This site asks a binder to satisfy charged and oily surfaces side by side: acidic side chains cluster beside a hydrophobic patch, with basic ones along another edge. The target is an MlrC N-terminal domain-containing protein from a SAR324 cluster bacterium, and the binder is a nanobody. All structures and binding outcomes here are predicted, not measured.

Target: MAKRKRIAIGGISTECSTYSPLFQTAADFKKVQGSLLVDLVDFPFEKYEIDVHPLSYLKSIPGGPVEAGFYAKTKGEFMEQIKDACPLDGVLLLMHGAMYVPGIEDPEEDWISAVRGVVGKHCIISVCFDIHGNVSDKTSGT

Starting nanobody: QVQLVESGGGLVQAEGSLRLSCLVSGDTSGAIFMGWYRQAPGKQREFVARIIGGAGIKYADSVRGRFTISKDNSKKTLYLQMGSLQPEDTAVYYCRLLSYEEYWGQGTQVTVSS

A model of the two together, with the target as the first chain:
């Protein structure tokens, strides 16, 4: 009998302007988690016999660079959530692709590499960009 | 098991163009991320451009508008089209693949003369 796959979902999504002097911090991000995150992804997990494990999804409206201390703390908290959900067959990361953090060349890559370090070589990592923008182009968004 | 081989580097005059290629061989299942990085003499390796999941494209600010990253899945090749080249673009350019493990190519030298 086929074993159900264990898939975590979560991530961080923001679009940054590098010339803005105002850094984004915790107050700039909205957190989506639990059943709200599962509903947001709007994918038929049960149809495909997937045990979904919603983590945190942090989203802000476009703004300045993400403050480095906040980034490091938030990344660390997310890695603990991933660790607590292991063993995992997959992780679906929700990201935007245009995040800027002083001192980090590619924050999305930094986040993805950290996830790989926690889940090991036998877990599939997939990335979905701008889920609200791509899915709800016709509705009011950020 | 995965190998990355860059090509297309060379000497070019300022305002010139080059296209770098990165041929990927071996098992590419699980590939998440492909990108280009560069390292000038005496400097740290820096980000240039990357693709995540076939669509998530990002450029370093210093190259946005001048460089274009793309890939051809049928040829297992990642490209970097470099236009309006300046002496500051002189570096060894490296291809990177993140899958189940991290892989780097050997690098290809790009030299831009004034």
């Amino acid at each position: 009998m086929a074993k159900r796959k264990r898939i975590a979902i979560g991530g961080i999504s923001t679009e940054c302007s590098t010339y803005s002097p105002l850094f984004q911090t915790a107050a700039d991000f909205k957190k989506v988690q639990g059943s709200l995150l599962v509903d947001l992804v709007d994918f038929p997990f049960e149809k495909y016999e997937i045990d979904v494990h919603p983590l945190s999804y942090l989203k802000s409206i476009p703004g300045g660079p993400v403050e480095a201390g906040f980034y490091a703390k938030t990344k660390g908290e997310f890695m603990e959530q991933i660790k607590d959900a292991c063993p995992l067959d997959g992780v679906l990361l929700l990201m935007h692709g245009a995040m800027y953090v002083p001192g980090i060349e590619d924050p999305e890559e930094d986040w993805i590499s950290a996830v790989r370090g926690v889940v090991g070589k036998h877990c599939i990592i997939s990335v979905c960009f701008d889920i609200h923008g791509n899915v709800s182009d016709k509705t009011s968004g950020t | 098991q995965v190998q990355l081989v860059e090509s297309g580097g060379g000497l070019v005059q300022a305002e010139g163009s080059l296209r770098l290629s990165c041929l990927v061989s071996g098992d590419t299942s699980g590939a998440i991320f492909m990108g280009w990085y560069r390292q000038a003499p005496g400097k740290q390796r820096e980000f240039v451009a990357r693709i995540i999941g076939g669509a998530g494209i990002k450029y370093a600010d210093s190259v946005r508008g001048r460089f274009t990253i793309s890939k051809d899945n049928s040829k297992k090749t990642l490209y970097l089209q470099m236009g309006s080249l300046q002496p500051e673009d002189t570096a060894v350019y490296y291809c990177r693949l993140l899958s189940y493990e991290e892989y780097w190519g050997q690098g290809t030298q790009v030299t831009v003369s004034s």

Numbering is sequential along each chain, not an antibody scheme. Each step changes binder residues in the incumbent, the best design so far.

Q: I32 lies against target I112 and I125, and K58 hydrogen-bonds to the target's M99 backbone. Is I32L/K58A predicted to help, hinder or do neither?

A: Hinder. The variant cannot be placed reliably. Alanine cannot supply lysine's hydrogen bond, though leucine's different branching may also matter.

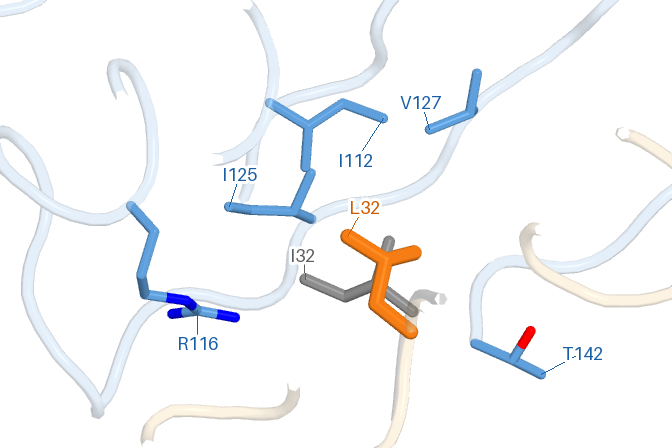
I32L by target I112 and I125, with old side chains gray, new ones orange and target residues blue. Throughout, dashed lines are the polar contacts of just the one model drawn; the text counts only contacts that most of the models share.

Q: I52 nestles among target I112, V127 and F129, L98 grazes target I112 and S113, and E101 pairs with target K121. Might I52V/L98H/E101R be expected to bind more poorly?

A: Yes, and its position is uncertain. Valine may underfill the patch, and arginine may repel K121.

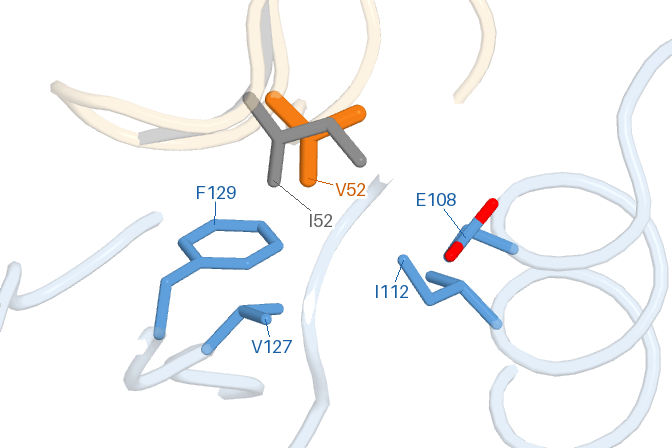
I52V by target I112, V127 and F129.

Q: R96 forms a salt bridge with target E109, and S99 has a backbone hydrogen bond with target R116. Would R96Q/S99Y bind less well than the incumbent in the model?

A: Yes, less well, with no dependable arrangement. Losing the charge opposite E109 is a plausible cause.

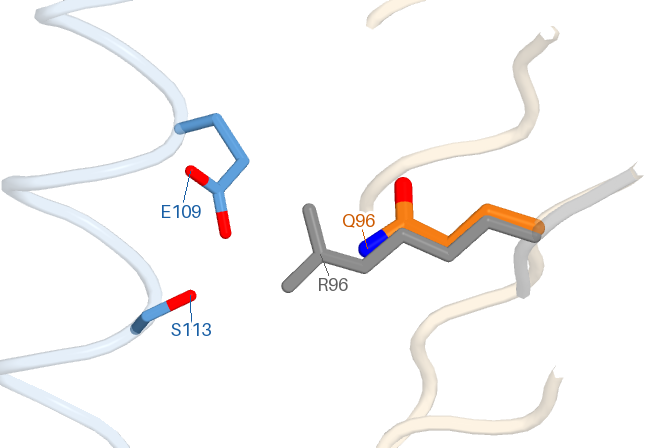
R96Q by target E109 and S113, overlaid on the earlier pose.

Q: R50 bridges target D106 and E108, while I52 occupies the hydrophobic patch. What predicted consequence does R50K/I52W have?

A: Binding weakens, and placement is doubtful. Lysine keeps the charge but lacks arginine's forked tip, and tryptophan may be too bulky.

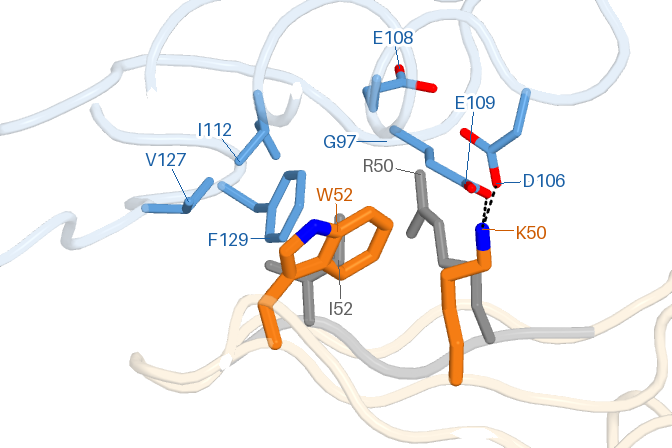
R50K/I52W by target D106, E108, I112 and F129.

Q: R50 and R96 pair with the target's acidic cluster. Is modelled binding worse or better with R50P/R96W?

A: Worse. No trustworthy complex emerges. Both positive charges disappear, and proline may also distort the binder's strand.

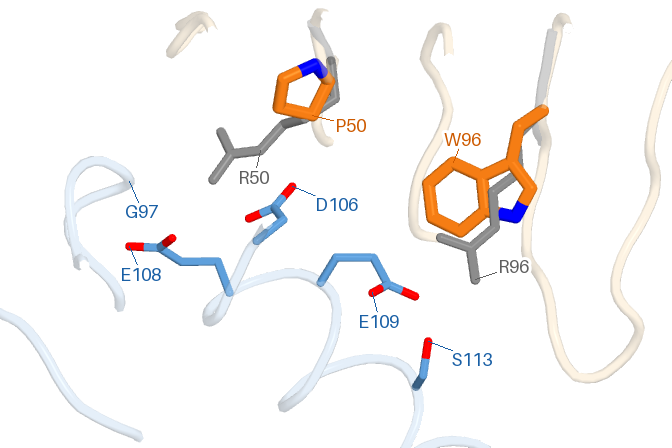
R50P/R96W by target D106, E108 and E109, overlaid on the earlier pose.

Q: I52 touches nonpolar target side chains, and E101 pairs with target K121. What is the predicted verdict on I52K/E101D?

A: A hindrance, leaving the geometry unresolved. Burying lysine's charge is probably costly, and the shorter aspartate may miss K121.

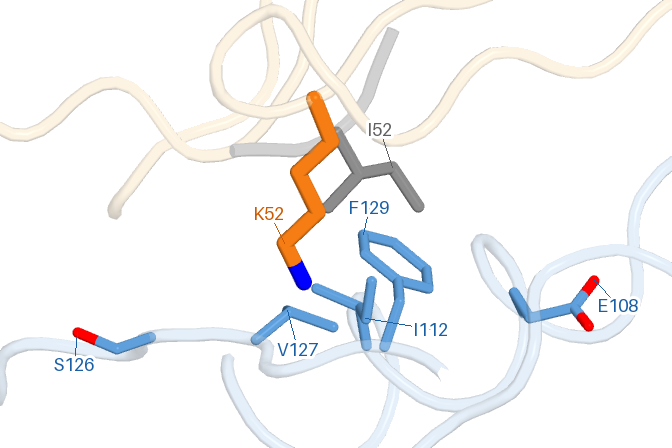
I52K by target I112, V127 and F129, overlaid on the earlier pose.

Q: R50 meets the target's acids, I52 fills its patch, and G56 brushes its F129. Might R50H/I52R/G56T be expected to bind more poorly?

A: Yes, without settling convincingly anywhere. Largely neutral histidine probably suits the acids poorly, as charged arginine does the patch.

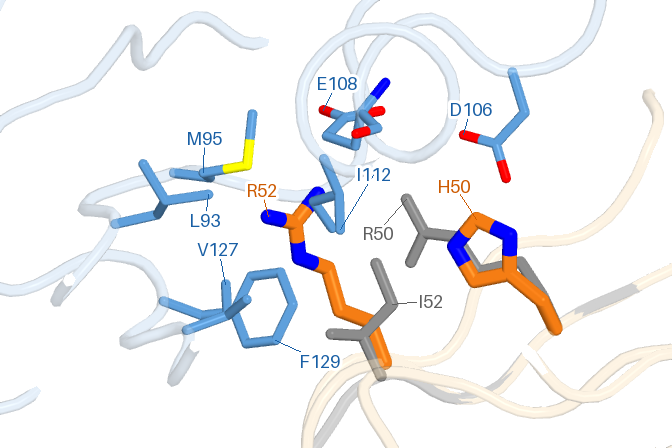
R50H/I52R by target D106, E108 and F129, overlaid on the earlier pose.

Q: Neither A55 nor E102 touches the target consistently. Would A55V/E102P be predicted to bind less well?

A: No, about as well, so the incumbent stays. V55 reaches target F129, while P102 stays clear. Binder Y37 and K58 gain hydrogen bonds to target E109 and the E105 backbone respectively, but I52 loses target I112. These shifts may cancel.

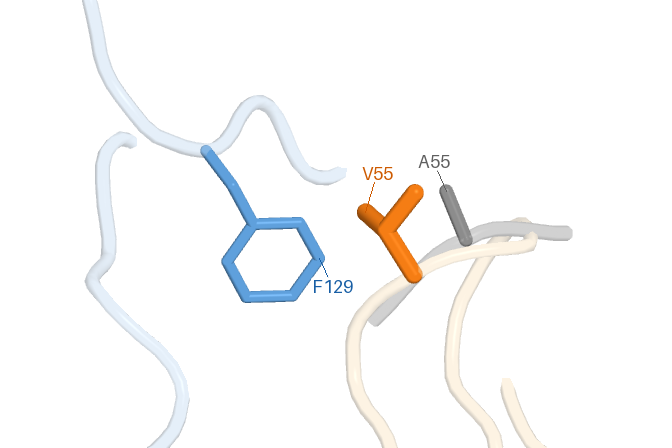
A55V by target F129.

Q: F33 rests against target E109, which R96 bridges. What computed consequence does F33M/R96N have?

A: Binding weakens, and the fit is uncertain. Neutral asparagine cannot form that salt bridge, although methionine's share is not separated here.

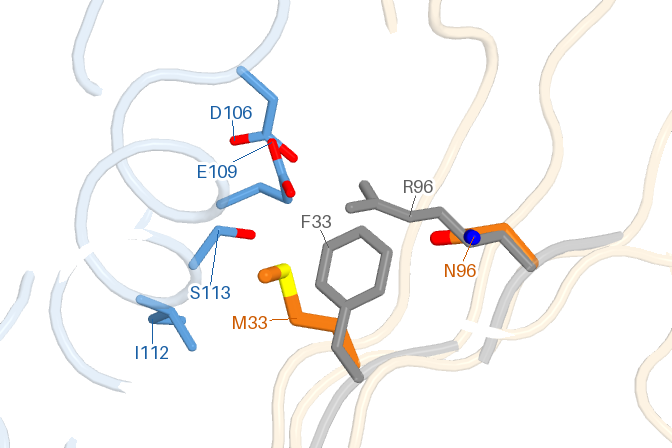
F33M/R96N by target E109, overlaid on the earlier pose.

Q: I32 and I52 cover the target's patch, and K58 bonds to its M99 backbone. Is predicted binding worse or better with I32V/I52A/K58I?

A: Worse, with no credible docking. Smaller side chains probably leave gaps, and isoleucine lacks a polar tip.

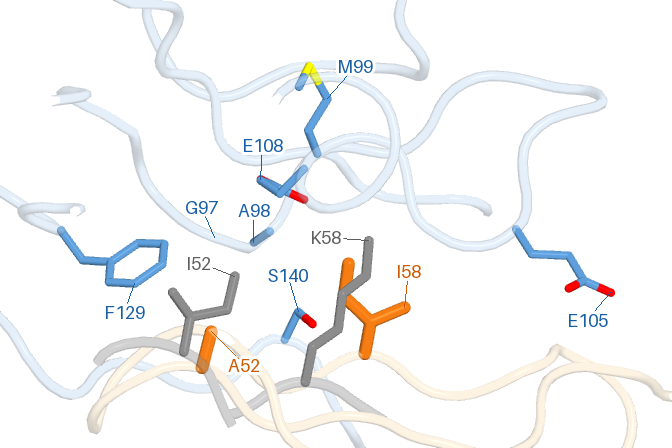
I52A/K58I by target M99, E108 and F129.

Q: F33 leans on target E109, and G56 only skims target F129. Is F33M/G56N predicted to help, hinder or do neither?

A: Help, and it becomes the incumbent. M33 keeps the E109 contact. N56 lies against F129 and hydrogen-bonds to the target's H96 backbone, while binder K58 gains a salt bridge to target D106. Asparagine may fill space that glycine leaves empty, though neither change is isolated. Methionine's presence here points toward R96N as the trouble in F33M/R96N.

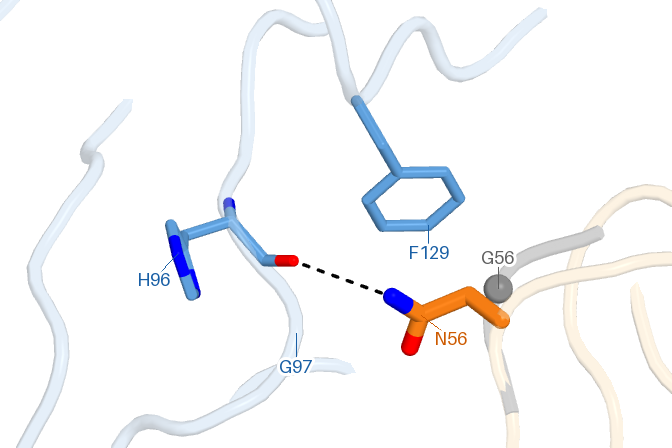
G56N by target H96, G97 and F129.

Q: K58 now engages target D106, E108 and the M99 backbone, S99 bonds with target R116, and Y100 touches target K121. Might K58N/S99Q/Y100R be expected to bind more poorly?

A: Yes, far more poorly, and no placement is convincing. Asparagine likely lacks the reach and charge that position 58 needs.

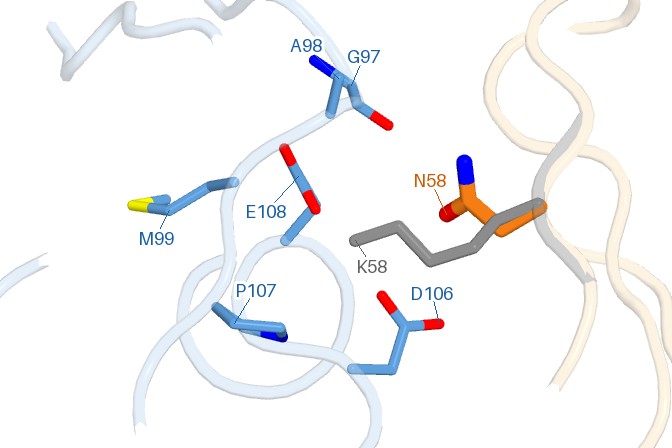
K58N by target M99, D106 and E108, overlaid on the earlier pose.

Q: With K58 on the target's acids and M99 backbone, and Y100 against its K121, would K58R/Y100R be predicted to bind less well?

A: No, better, and both changes carry forward. R58 keeps lysine's partners, perhaps engaging them more effectively with its broad tip. R100 touches K121 and hydrogen-bonds to its backbone. Credit cannot be divided, but the previous loss now looks attributable to K58N or S99Q.

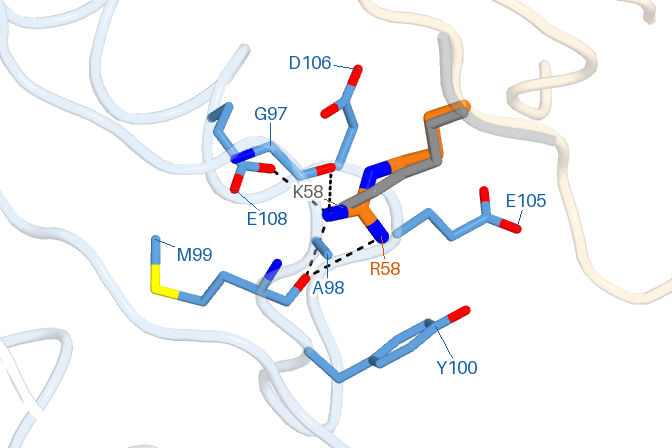
K58R by target M99, D106 and E108.

Q: I52 sits among target I112, V127 and F129, and R100 bonds to the target's K121 backbone. What modelled consequence does I52Y/R100Y have?

A: Binding becomes much weaker, with no reliable structure for the pair. Tyrosine may crowd the patch at 52 and forfeit the hydrogen bond at 100.

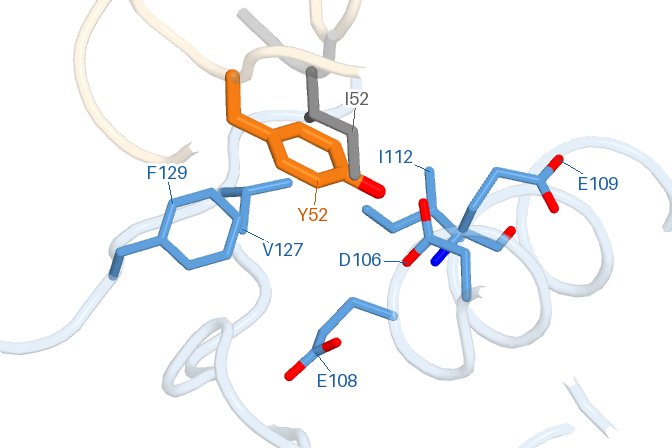
I52Y by target I112, V127 and F129.

Q: A31, A55 and E102 lack lasting target contacts. Is predicted binding worse or better with A31V/A55V/E102T?

A: Better, giving a new incumbent. Only V55 makes steady contact, with target F129, plausibly extending the hydrophobic cover. Yet A55V/E102P brought no gain earlier, so the partner changes or the background may matter.

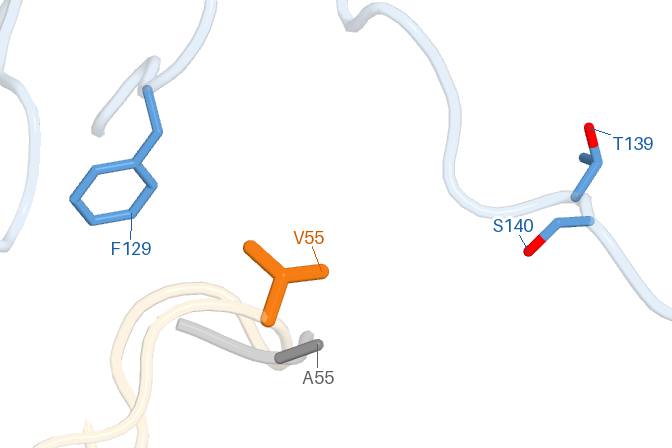
A55V by target F129, T139 and S140.

Q: I32 touches target I112 and I125, and R100 now simply rests against target K121. What is the predicted verdict on I32L/R100Q?

A: A hindrance. L32 keeps I125 but loses I112, while Q100 still touches K121. Binder I52 trades target V127 for E108. Leucine's shape may loosen the hydrophobic fit, though glutamine could contribute.

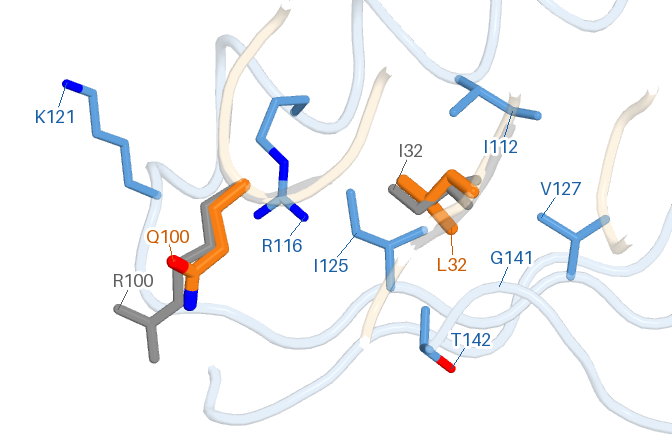
I32L/R100Q by target I112, K121 and I125.

Q: R100 lies along target K121, and T102 has no regular partner. Might R100Y/T102I be expected to bind more poorly?

A: Yes, far more poorly. Y100 still touches K121, I102 stays clear, and binder N56 even regains its hydrogen bond to the target's H96 backbone. The contacts do not explain the loss, though both steps restoring tyrosine fare badly.

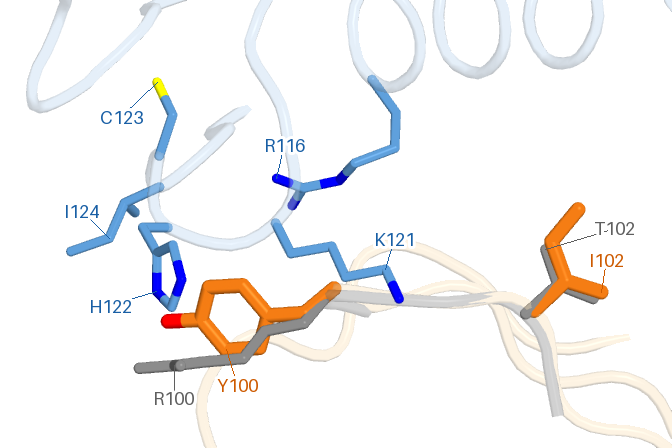
R100Y/T102I by target R116, K121 and H122.

The best design overall carries A31V/F33M/A55V/G56N/K58R/Y100R/E102T. It is predicted to bind far better than the start, with moderate confidence in its interface.

Final nanobody: QVQLVESGGGLVQAEGSLRLSCLVSGDTSGVIMMGWYRQAPGKQREFVARIIGGVNIRYADSVRGRFTISKDNSKKTLYLQMGSLQPEDTAVYYCRLLSRETYWGQGTQVTVSS

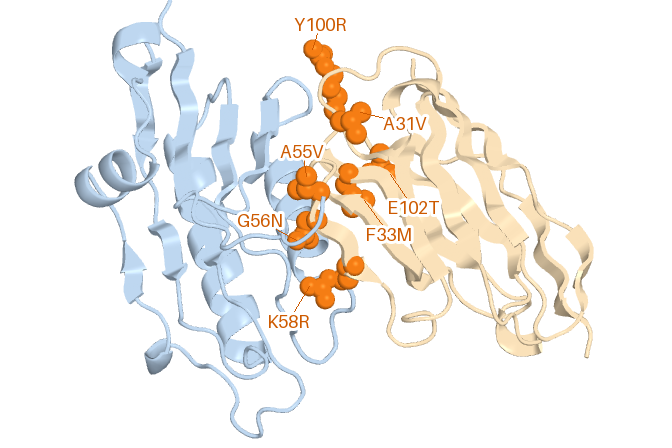
The final complex, target pale blue and binder pale orange, with changed side chains as orange spheres.

The predictions favor long, positively charged side chains facing the target's acids: binder R50 and R58 at D106 and E108, and R96 at E109. They favor isoleucine at binder 32 and 52 over the target's I112, I125, V127 and F129 patch, with V55 and N56 adjoining F129. At the edges, binder M33 and F47 lie against target E109 and E105, while S99 and R100 meet target R116 and K121.

They disfavor removing charge opposite the acids, putting smaller, bulkier or charged residues at 52, and returning 100 to tyrosine. Because every step combines changes, each of these preferences remains an inference.